# Fitting a nanobody to a bacterial ABM domain

The binder covers a mostly helical surface of its target, a bacterial ABM domain-containing protein, where aliphatic side chains lie among polar and charged ones.

Target sequence: MIIILARINVRPEKRRELRLTFQAIVEQLRKERGCLRANFYQAAENENEFLVVEEWATHKDTNDHLASDLITVLIGAGSLMVRPPEIMIHTVNNSKKFGSDYQ

Starting nanobody (VHH) sequence: QVQLQESGGGLVQAGGSLRLSCAASGTLSSNQPMGWYRQAPGKEREFVAAILPGGLLIYADSVKGRFTISRDNAKNTVYLQMNSLKPEDTAVYYCAVLPGFDISVDDVKYWGQGTQVTVSS

The predicted pose of the binder on its target:
């Protein structure tokens, strides 16, 4: 399983455009093969700070996503941001749901 | 230079549907961001829907789920399918060429002439 975290800092005057754009992006991501989860969050501490969380089933599906037109959109959406998004890609070797072993 | 011509407006009863068309003169890239805006009497022009770079479709909250933007590159035409119309949708609707991800009215590159949509109760 692969987790992608994109940290975004929006220009305050472009917050509406960014919100609409990334809502559309995550809706499209959820339809892609191997996308297990895609969500767009606003930080409670800073209304101009956002996090995109993506969960992908396989490295192949993740690589297909990163090679897609969506990366071009992410770069182009940088015009709405204070700086380029900070993107971290995590390979998850093991996952366990909290409390699943309590019984 | 691009000129935009809207059509398909008219009078319709609440709950009805209309399809607006925007024919572009001149050459537009198949990836040119395009949008629909509207202006009700006494109000400022407001965003309705857009096709952004990468083919992303965005909608104002007030129309999401009821309106659908689309394009036919072979016909150089952008459409707005409006379903479940309400009296508050009454406005002049404008087609627009957008510079990118910016949808502010002040950032629009080219405006169409507008087409009137009137929704009666």
């Amino acid at each position: 399983m692969i987790i992608i975290l994109a940290r975004i800092n929006v220009r305050p005057e472009k917050r509406r455009e960014l919100r609409l754009t990334f809502q559309a992006i995550v809706e499209q991501l959820r339809k892609e093969r191997g996308c297990l989860r895609a969500n767009f969050y606003q930080a409670a501490e800073n209304e101009n700070e956002f996090l995109v969380v993506e969960e992908w089933a396989t490295h192949k599906d993740t690589n297909d996503h990163l090679a897609s037109d969506l990366i071009t959109v992410l770069i182009g959406a940088g015009s709405l941001m204070v700086r380029p998004p900070e993107i971290m890609i995590h390979t998850v070797n093991n996952s366990k749901k909290f409390g699943s072993d309590y019984q | 230079q691009v000129q935009l011509q809207e059509s398909g407006g008219g009078l319709v009863q609440a709950g009805g549907s209309l399809r607006l068309s925007c024919a572009a003169s001149g050459t537009l890239s198949s990836n040119q961001p395009m949008g629909w805006y509207r202006q009700a009497p006494g109000k400022e022009r407001e965003f309705v829907a857009a096709i952004l770079p990468g083919g992303l479709l965005i909608y104002a909250d007030s129309v999401k789920g009821r309106f659908t933007i689309s394009r036919d590159n072979a016909k150089n035409t952008v459409y707005l399918q409006m379903n479940s119309l309400k009296p508050e949708d009454t406005a002049v609707y404008y087609c627009a060429v957008l510079p990118g991800f910016d949808i502010s009215v002040d950032d629009v590159k080219y405006w169409g002439q507008g087409t009137q949509v009137t929704v009666s109760s």

Residues are numbered sequentially along each chain, not by an antibody convention. All structures and binding outcomes here are computed predictions, and none has been measured in an experiment. Each trial edits the best design so far, called the reference, and is compared with it.

## Trial 1: P53S

Pro53, in the binder's CDR2 loop, only grazes target Val73. Replacing it with serine is predicted to hurt binding severely. The variant has no reliable docked position and is set aside. So faint a contact hardly explains the loss, but the rigid proline ring may help shape the loop in this design.

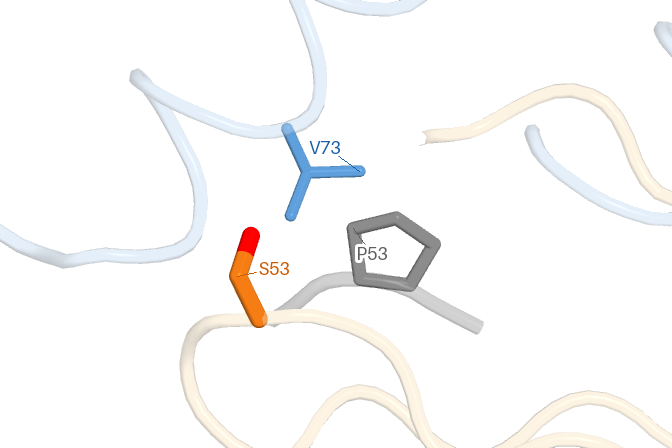
P53S beside target Val73, with the old side chain in gray, the new one in orange and the target's residues in blue. These views use one predicted model apiece and draw its polar contacts as dashes; the text follows the consensus of the predictions, so the two can differ.

## Trial 2: P53F

The same proline, at the margin of target Val73, now becomes phenylalanine. Set against the reference, this variant is a far weaker predicted binder. Again no dependable complex emerges. Lost backbone restraint or the bulk of the aromatic ring could be responsible, and Pro53 stays.

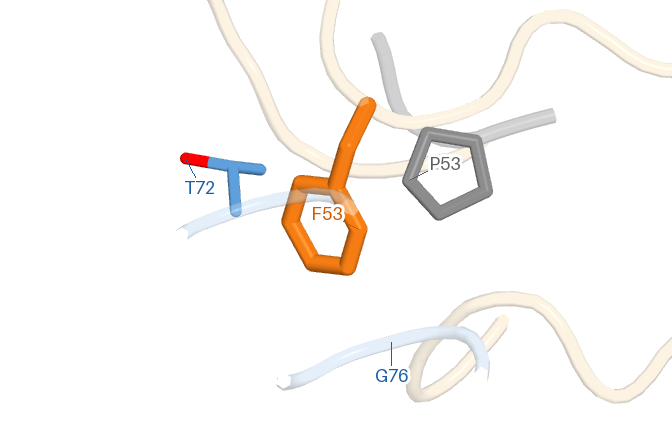
P53F with target Thr72 and Gly76.

## Trial 3: I103L

Ile103 in CDR3 rests against target Glu17, and the edit exchanges it for its isomer, leucine. Predicted binding is greatly diminished. The mutant cannot be placed with confidence, so Ile103 is retained. Because size and hydrophobicity hardly change, the position of the side chain's branch probably matters.

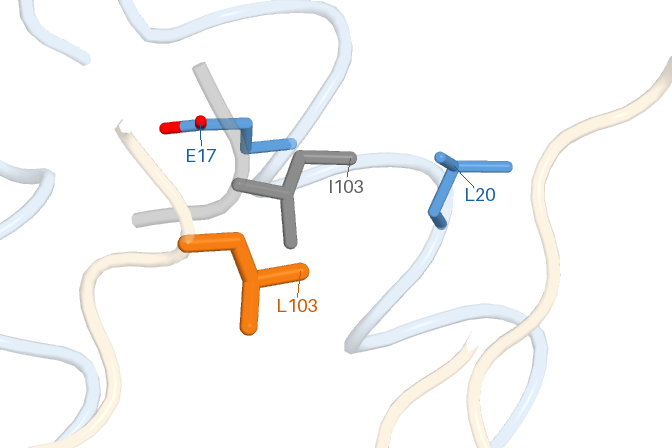
I103L with target Glu17 and Leu20.

## Trial 4: I58V

Ile58 in CDR2 lies against target Leu20, and valine shortens it by one carbon. With I58V on the binder, computed binding goes up, and the variant becomes the reference.

Val58 touches both Leu20 and Thr21 of the target. The CDR3 contacts also shift: binder Asp102 meets target Leu80 and binder Ile103 meets target Leu20, while binder Phe101 leaves target Thr21, Ala77 and Leu80. The gain may come from this wider resettling as much as from valine itself.

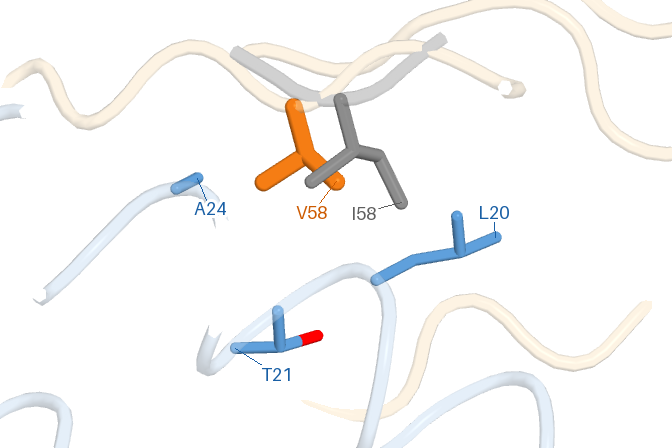
I58V with target Leu20, Thr21 and Ala24.

## Trial 5: D102N

Asp102 in CDR3 touches target Leu80 and forms a salt bridge with target Lys14. Substituting asparagine, its neutral counterpart, neither helps nor hurts predicted binding. Asn102 keeps the Leu80 contact but loses Lys14, which suggests that this particular salt bridge contributes little. The reference keeps Asp102.

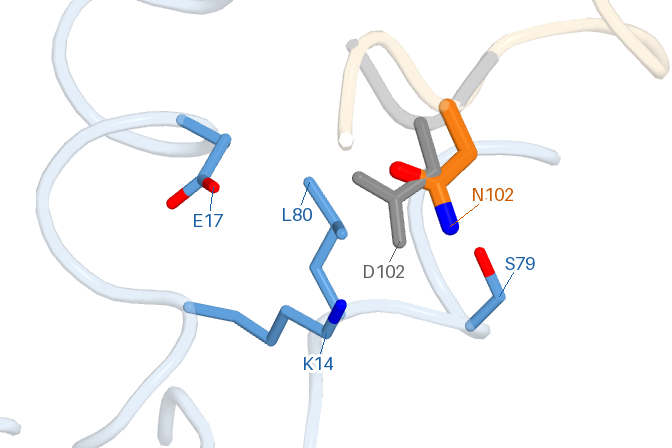
D102N with target Lys14, Glu17, Ser79 and Leu80.

## Trial 6: L56M

Leu56 in CDR2 sits on a hydrophobic patch formed by target Ala24, Ile25 and Val73. The L56M variant is expected to bind far more weakly than the reference. It finds no convincing placement and is dropped. Methionine is also hydrophobic, but its longer, more flexible chain may fit the patch less well than branched leucine.

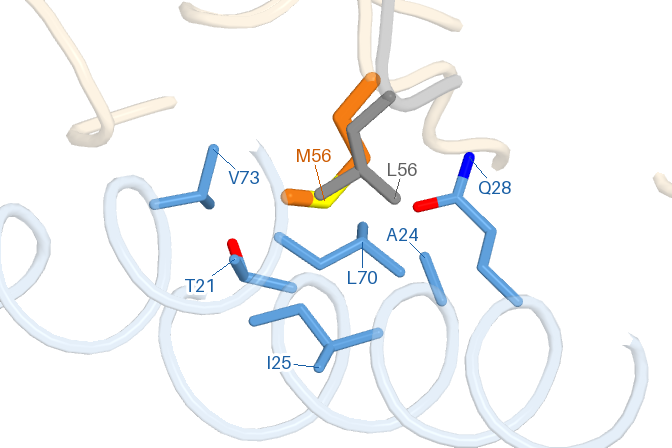
L56M with nearby target residues, including Ala24, Ile25, Leu70 and Val73.

## Trial 7: Y59H

Tyr59 in CDR2, which scarcely reaches target Leu20, becomes histidine. The mutant's modelled binding is sharply diminished, so tyrosine stays. His59 makes the same marginal contact, leaving the loss unexplained at the interface. An effect on the nanobody's own structure is possible.

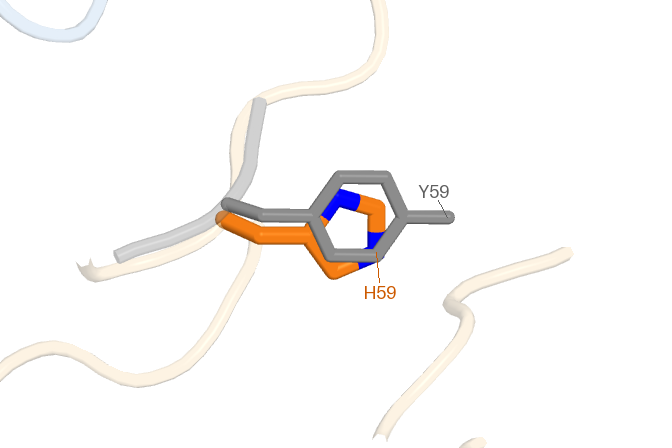
Y59H, with no target residue close enough to be drawn.

## Trial 8: D107E

Asp107 in CDR3 forms a salt bridge with target Lys14, and glutamate carries the same charge one carbon farther out. Predicted binding rises relative to the reference, and D107E is carried forward.

Glu107 only brushes Lys14, while binder Asp102 gains a hydrogen bond to target Ser79. Since the edited residue loses its salt bridge, the benefit is probably indirect, perhaps through an adjustment of CDR3.

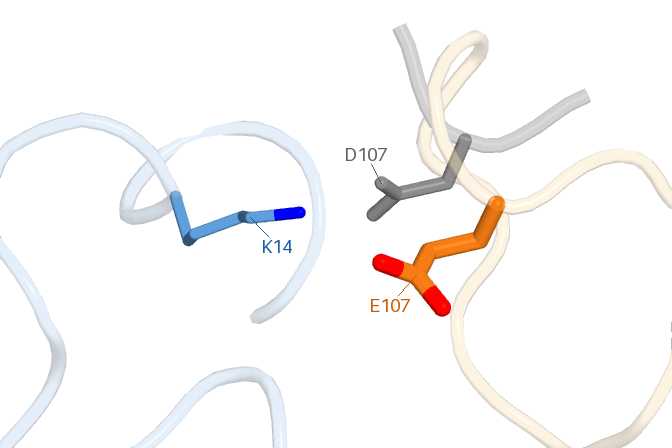
D107E with target Lys14.

## Trial 9: Y59L

Binder Tyr59, still at the fringe of target Leu20, now becomes leucine. This edit makes no appreciable difference to computed binding and is not adopted. Leu59 remains peripheral, and the hydrogen bond from binder Asp102 to target Ser79 disappears, so that bond alone may not explain the previous gain. Tolerance of leucine but not histidine hints that position 59 needs hydrophobic character more than a ring, although the two trials use different references.

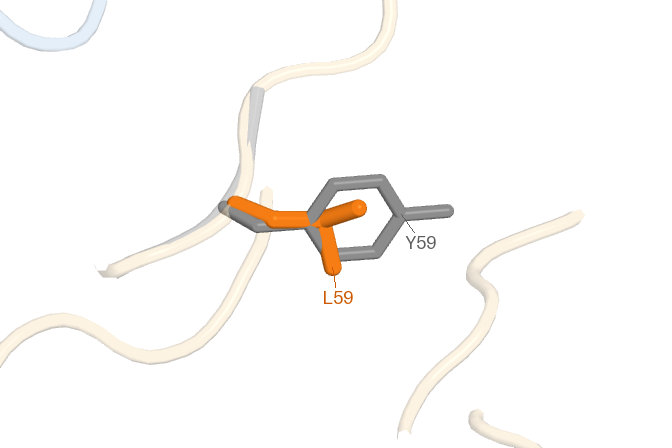
Y59L, with no target residue near enough to appear.

## Trial 10: F101V

Phe101 in CDR3 lies across target Thr72, Val73 and Gly76. Set against the reference, the F101V variant is a stronger predicted binder, and it takes over as the reference.

Val101 touches target Val73, Gly76 and Ala77, and binder Leu52 now reaches Val73 too. Glycine and alanine leave the backbone of this target helix accessible, and a smaller binder side chain plausibly allows a closer approach.

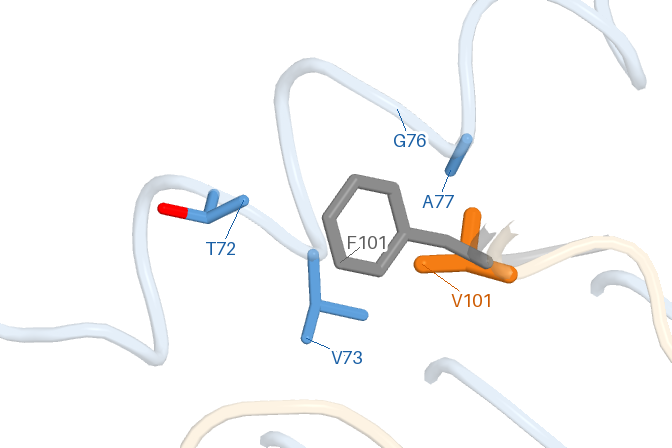
F101V with target Thr72, Val73, Gly76 and Ala77.

## Trial 11: P53S

Binder Pro53 now rests against target Val73, and serine is tried in this setting. Predicted binding is preserved, and the reference is unchanged. Ser53 only skims target Thr72 and Val73, while binder Ser104 gains contact with target Glu17.

The same edit is very damaging in trial 1. The intervening edits may have made the interface less dependent on proline, a reminder that an outcome belongs to the sequence in which it is tested.

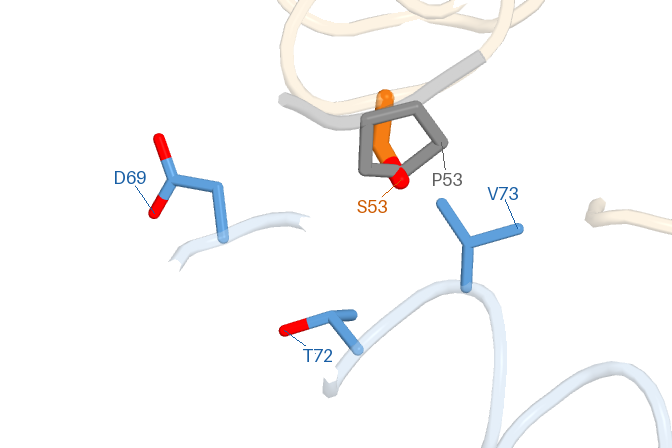
P53S with target Asp69, Thr72 and Val73.

## Trial 12: V58T

Binder Val58 nestles against target Leu20, Thr21 and Ala24. Threonine has nearly the same shape, with a hydroxyl in place of a methyl group. With V58T, modelled binding falls far below that of the reference, and the edit is discarded.

Thr58 forms a hydrogen bond to the backbone of target Leu20, but valine's packing is gone, as is the contact between binder Leu52 and target Val73. The new bond apparently cannot repay the lost nonpolar contact and the cost of stripping water from a hydroxyl.

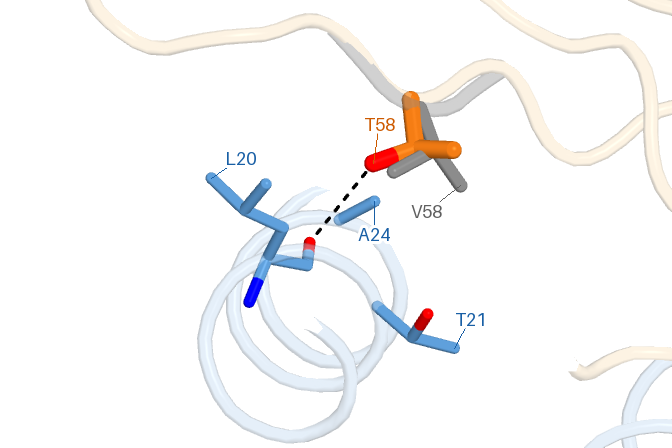
V58T with target Leu20, Thr21 and Ala24.

## Trial 13: L56P

Binder Leu56 now contacts target Ala24, Ile25, Leu70 and Val73. Replacing it with proline hurts predicted binding, so leucine stays. Pro56 keeps most of these partners and adds target Gln28, but loses Val73. Its shorter reach or constrained backbone may be the cause. Together with L56M, this suggests that the patch favors leucine's particular shape.

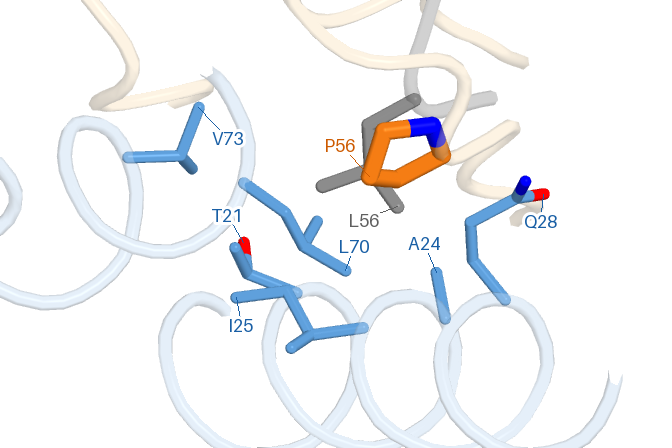
L56P with nearby target residues, including Ala24, Ile25, Gln28, Leu70 and Val73.

## Trial 14: S104Q

Ser104 in CDR3 forms a hydrogen bond with target Lys14. The S104Q variant is predicted to be a much weaker binder than the reference. It yields no trustworthy bound arrangement, and serine is kept. Glutamine can also form hydrogen bonds, but it may be too long for the space available.

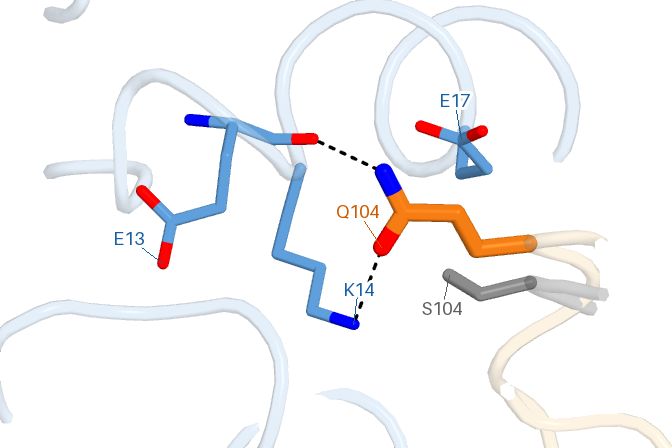
S104Q with target Glu13, Lys14 and Glu17.

## Trial 15: V58I and V101S

Binder Val58, which touches target Leu20, Thr21 and Ala24, returns to isoleucine. At the same time binder Val101, which touches target Val73, Gly76 and Ala77, becomes serine. The double mutant shows enhanced predicted binding and becomes the reference.

Ile58 contacts target Leu20 and Thr21. Ser101 keeps valine's partners, adds a hydrogen bond to the backbone of target Val73, and forms a backbone-to-backbone hydrogen bond with target Gly76. At target Lys14, binder Glu107 gains a salt bridge while binder Ser104 loses its hydrogen bond.

A small polar residue plausibly suits the accessible helix backbone. However, neither edit is tested alone on this background, so the gain belongs to the pair.

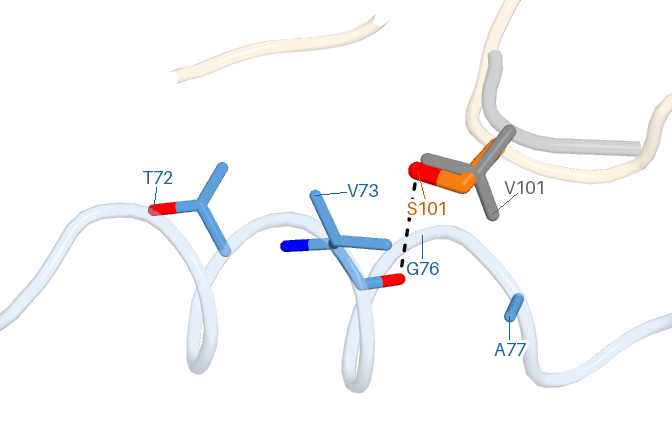
V101S with target Thr72, Val73, Gly76 and Ala77.

## Trial 16: G55R

Gly55 in CDR2 makes only glancing contact with target Gln28. With arginine in its place, computed binding stays level with the reference, and the edit is not kept.

Arg55 also hardly engages Gln28. Elsewhere, binder Pro53 meets target Asp69, binder Gly54 makes a backbone hydrogen bond to target Gln28, and binder Ile58 reaches target Ala24, while binder Ser104 leaves target Lys14. Added contacts evidently need not mean stronger predicted binding.

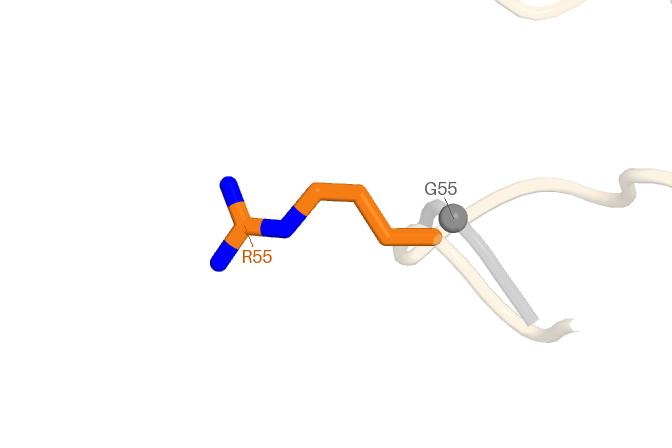
G55R, with no target residue within drawing range.

## The resulting design

The best design overall is the one from trial 15: QVQLQESGGGLVQAGGSLRLSCAASGTLSSNQPMGWYRQAPGKEREFVAAILPGGLLIYADSVKGRFTISRDNAKNTVYLQMNSLKPEDTAVYYCAVLPGSDISVDEVKYWGQGTQVTVSS

It differs from the start by F101S and D107E, since position 58 has returned to isoleucine. Its predicted binding is far better than that of the starting nanobody, and its interface is modelled with confidence.

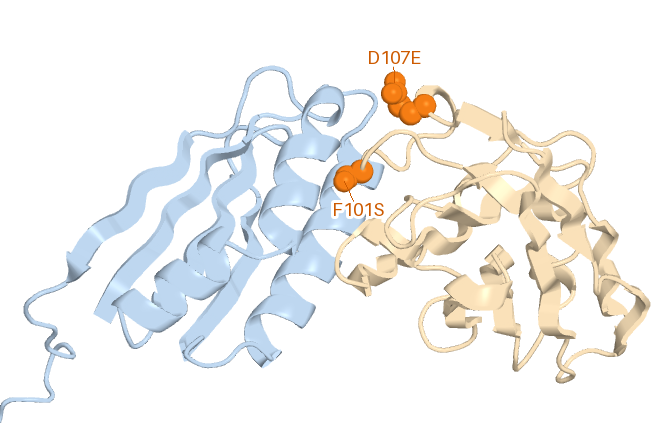
The whole final complex, with the target in pale blue, the binder in pale orange and the side chains that differ from the start as orange spheres.

## What this target wants from a binder

The predictions favor a hydrophobic center supplied largely by CDR2. Binder Leu56 covers target Ala24, Ile25, Gln28, Leu70 and Val73, with binder Leu52 and Pro53 also against Val73. Binder position 58 needs a branched nonpolar residue, valine or isoleucine depending on context, over target Leu20 and Thr21. Binder Phe47 and Ile103 add to the packing around Leu20.

Against target Val73, Gly76 and Ala77, the predictions favor a small residue at binder position 101. Valine improves on phenylalanine, and serine, paired with Ile58, does better still while bonding to the target backbone.

Polar contacts complete the modelled interface. Binder Asp102, Asp106 and Glu107 form salt bridges with target Lys14, with the small binder Ser104 alongside. Glutamate is preferred to aspartate at 107, whereas the charge at 102 appears dispensable where tested. The nanobody's framework residues Asp61 and Lys64 pair with target Arg19 and Glu27, respectively, though no trial probes them.

The predictions argue against methionine or proline at binder position 56, threonine at 58, histidine at 59, leucine at 103 and glutamine at 104. Proline is the safest choice at 53, where phenylalanine fares badly and serine is tolerated only in a later design. Even conservative edits can carry large predicted costs on this surface, so each is best judged in the sequence that will carry it.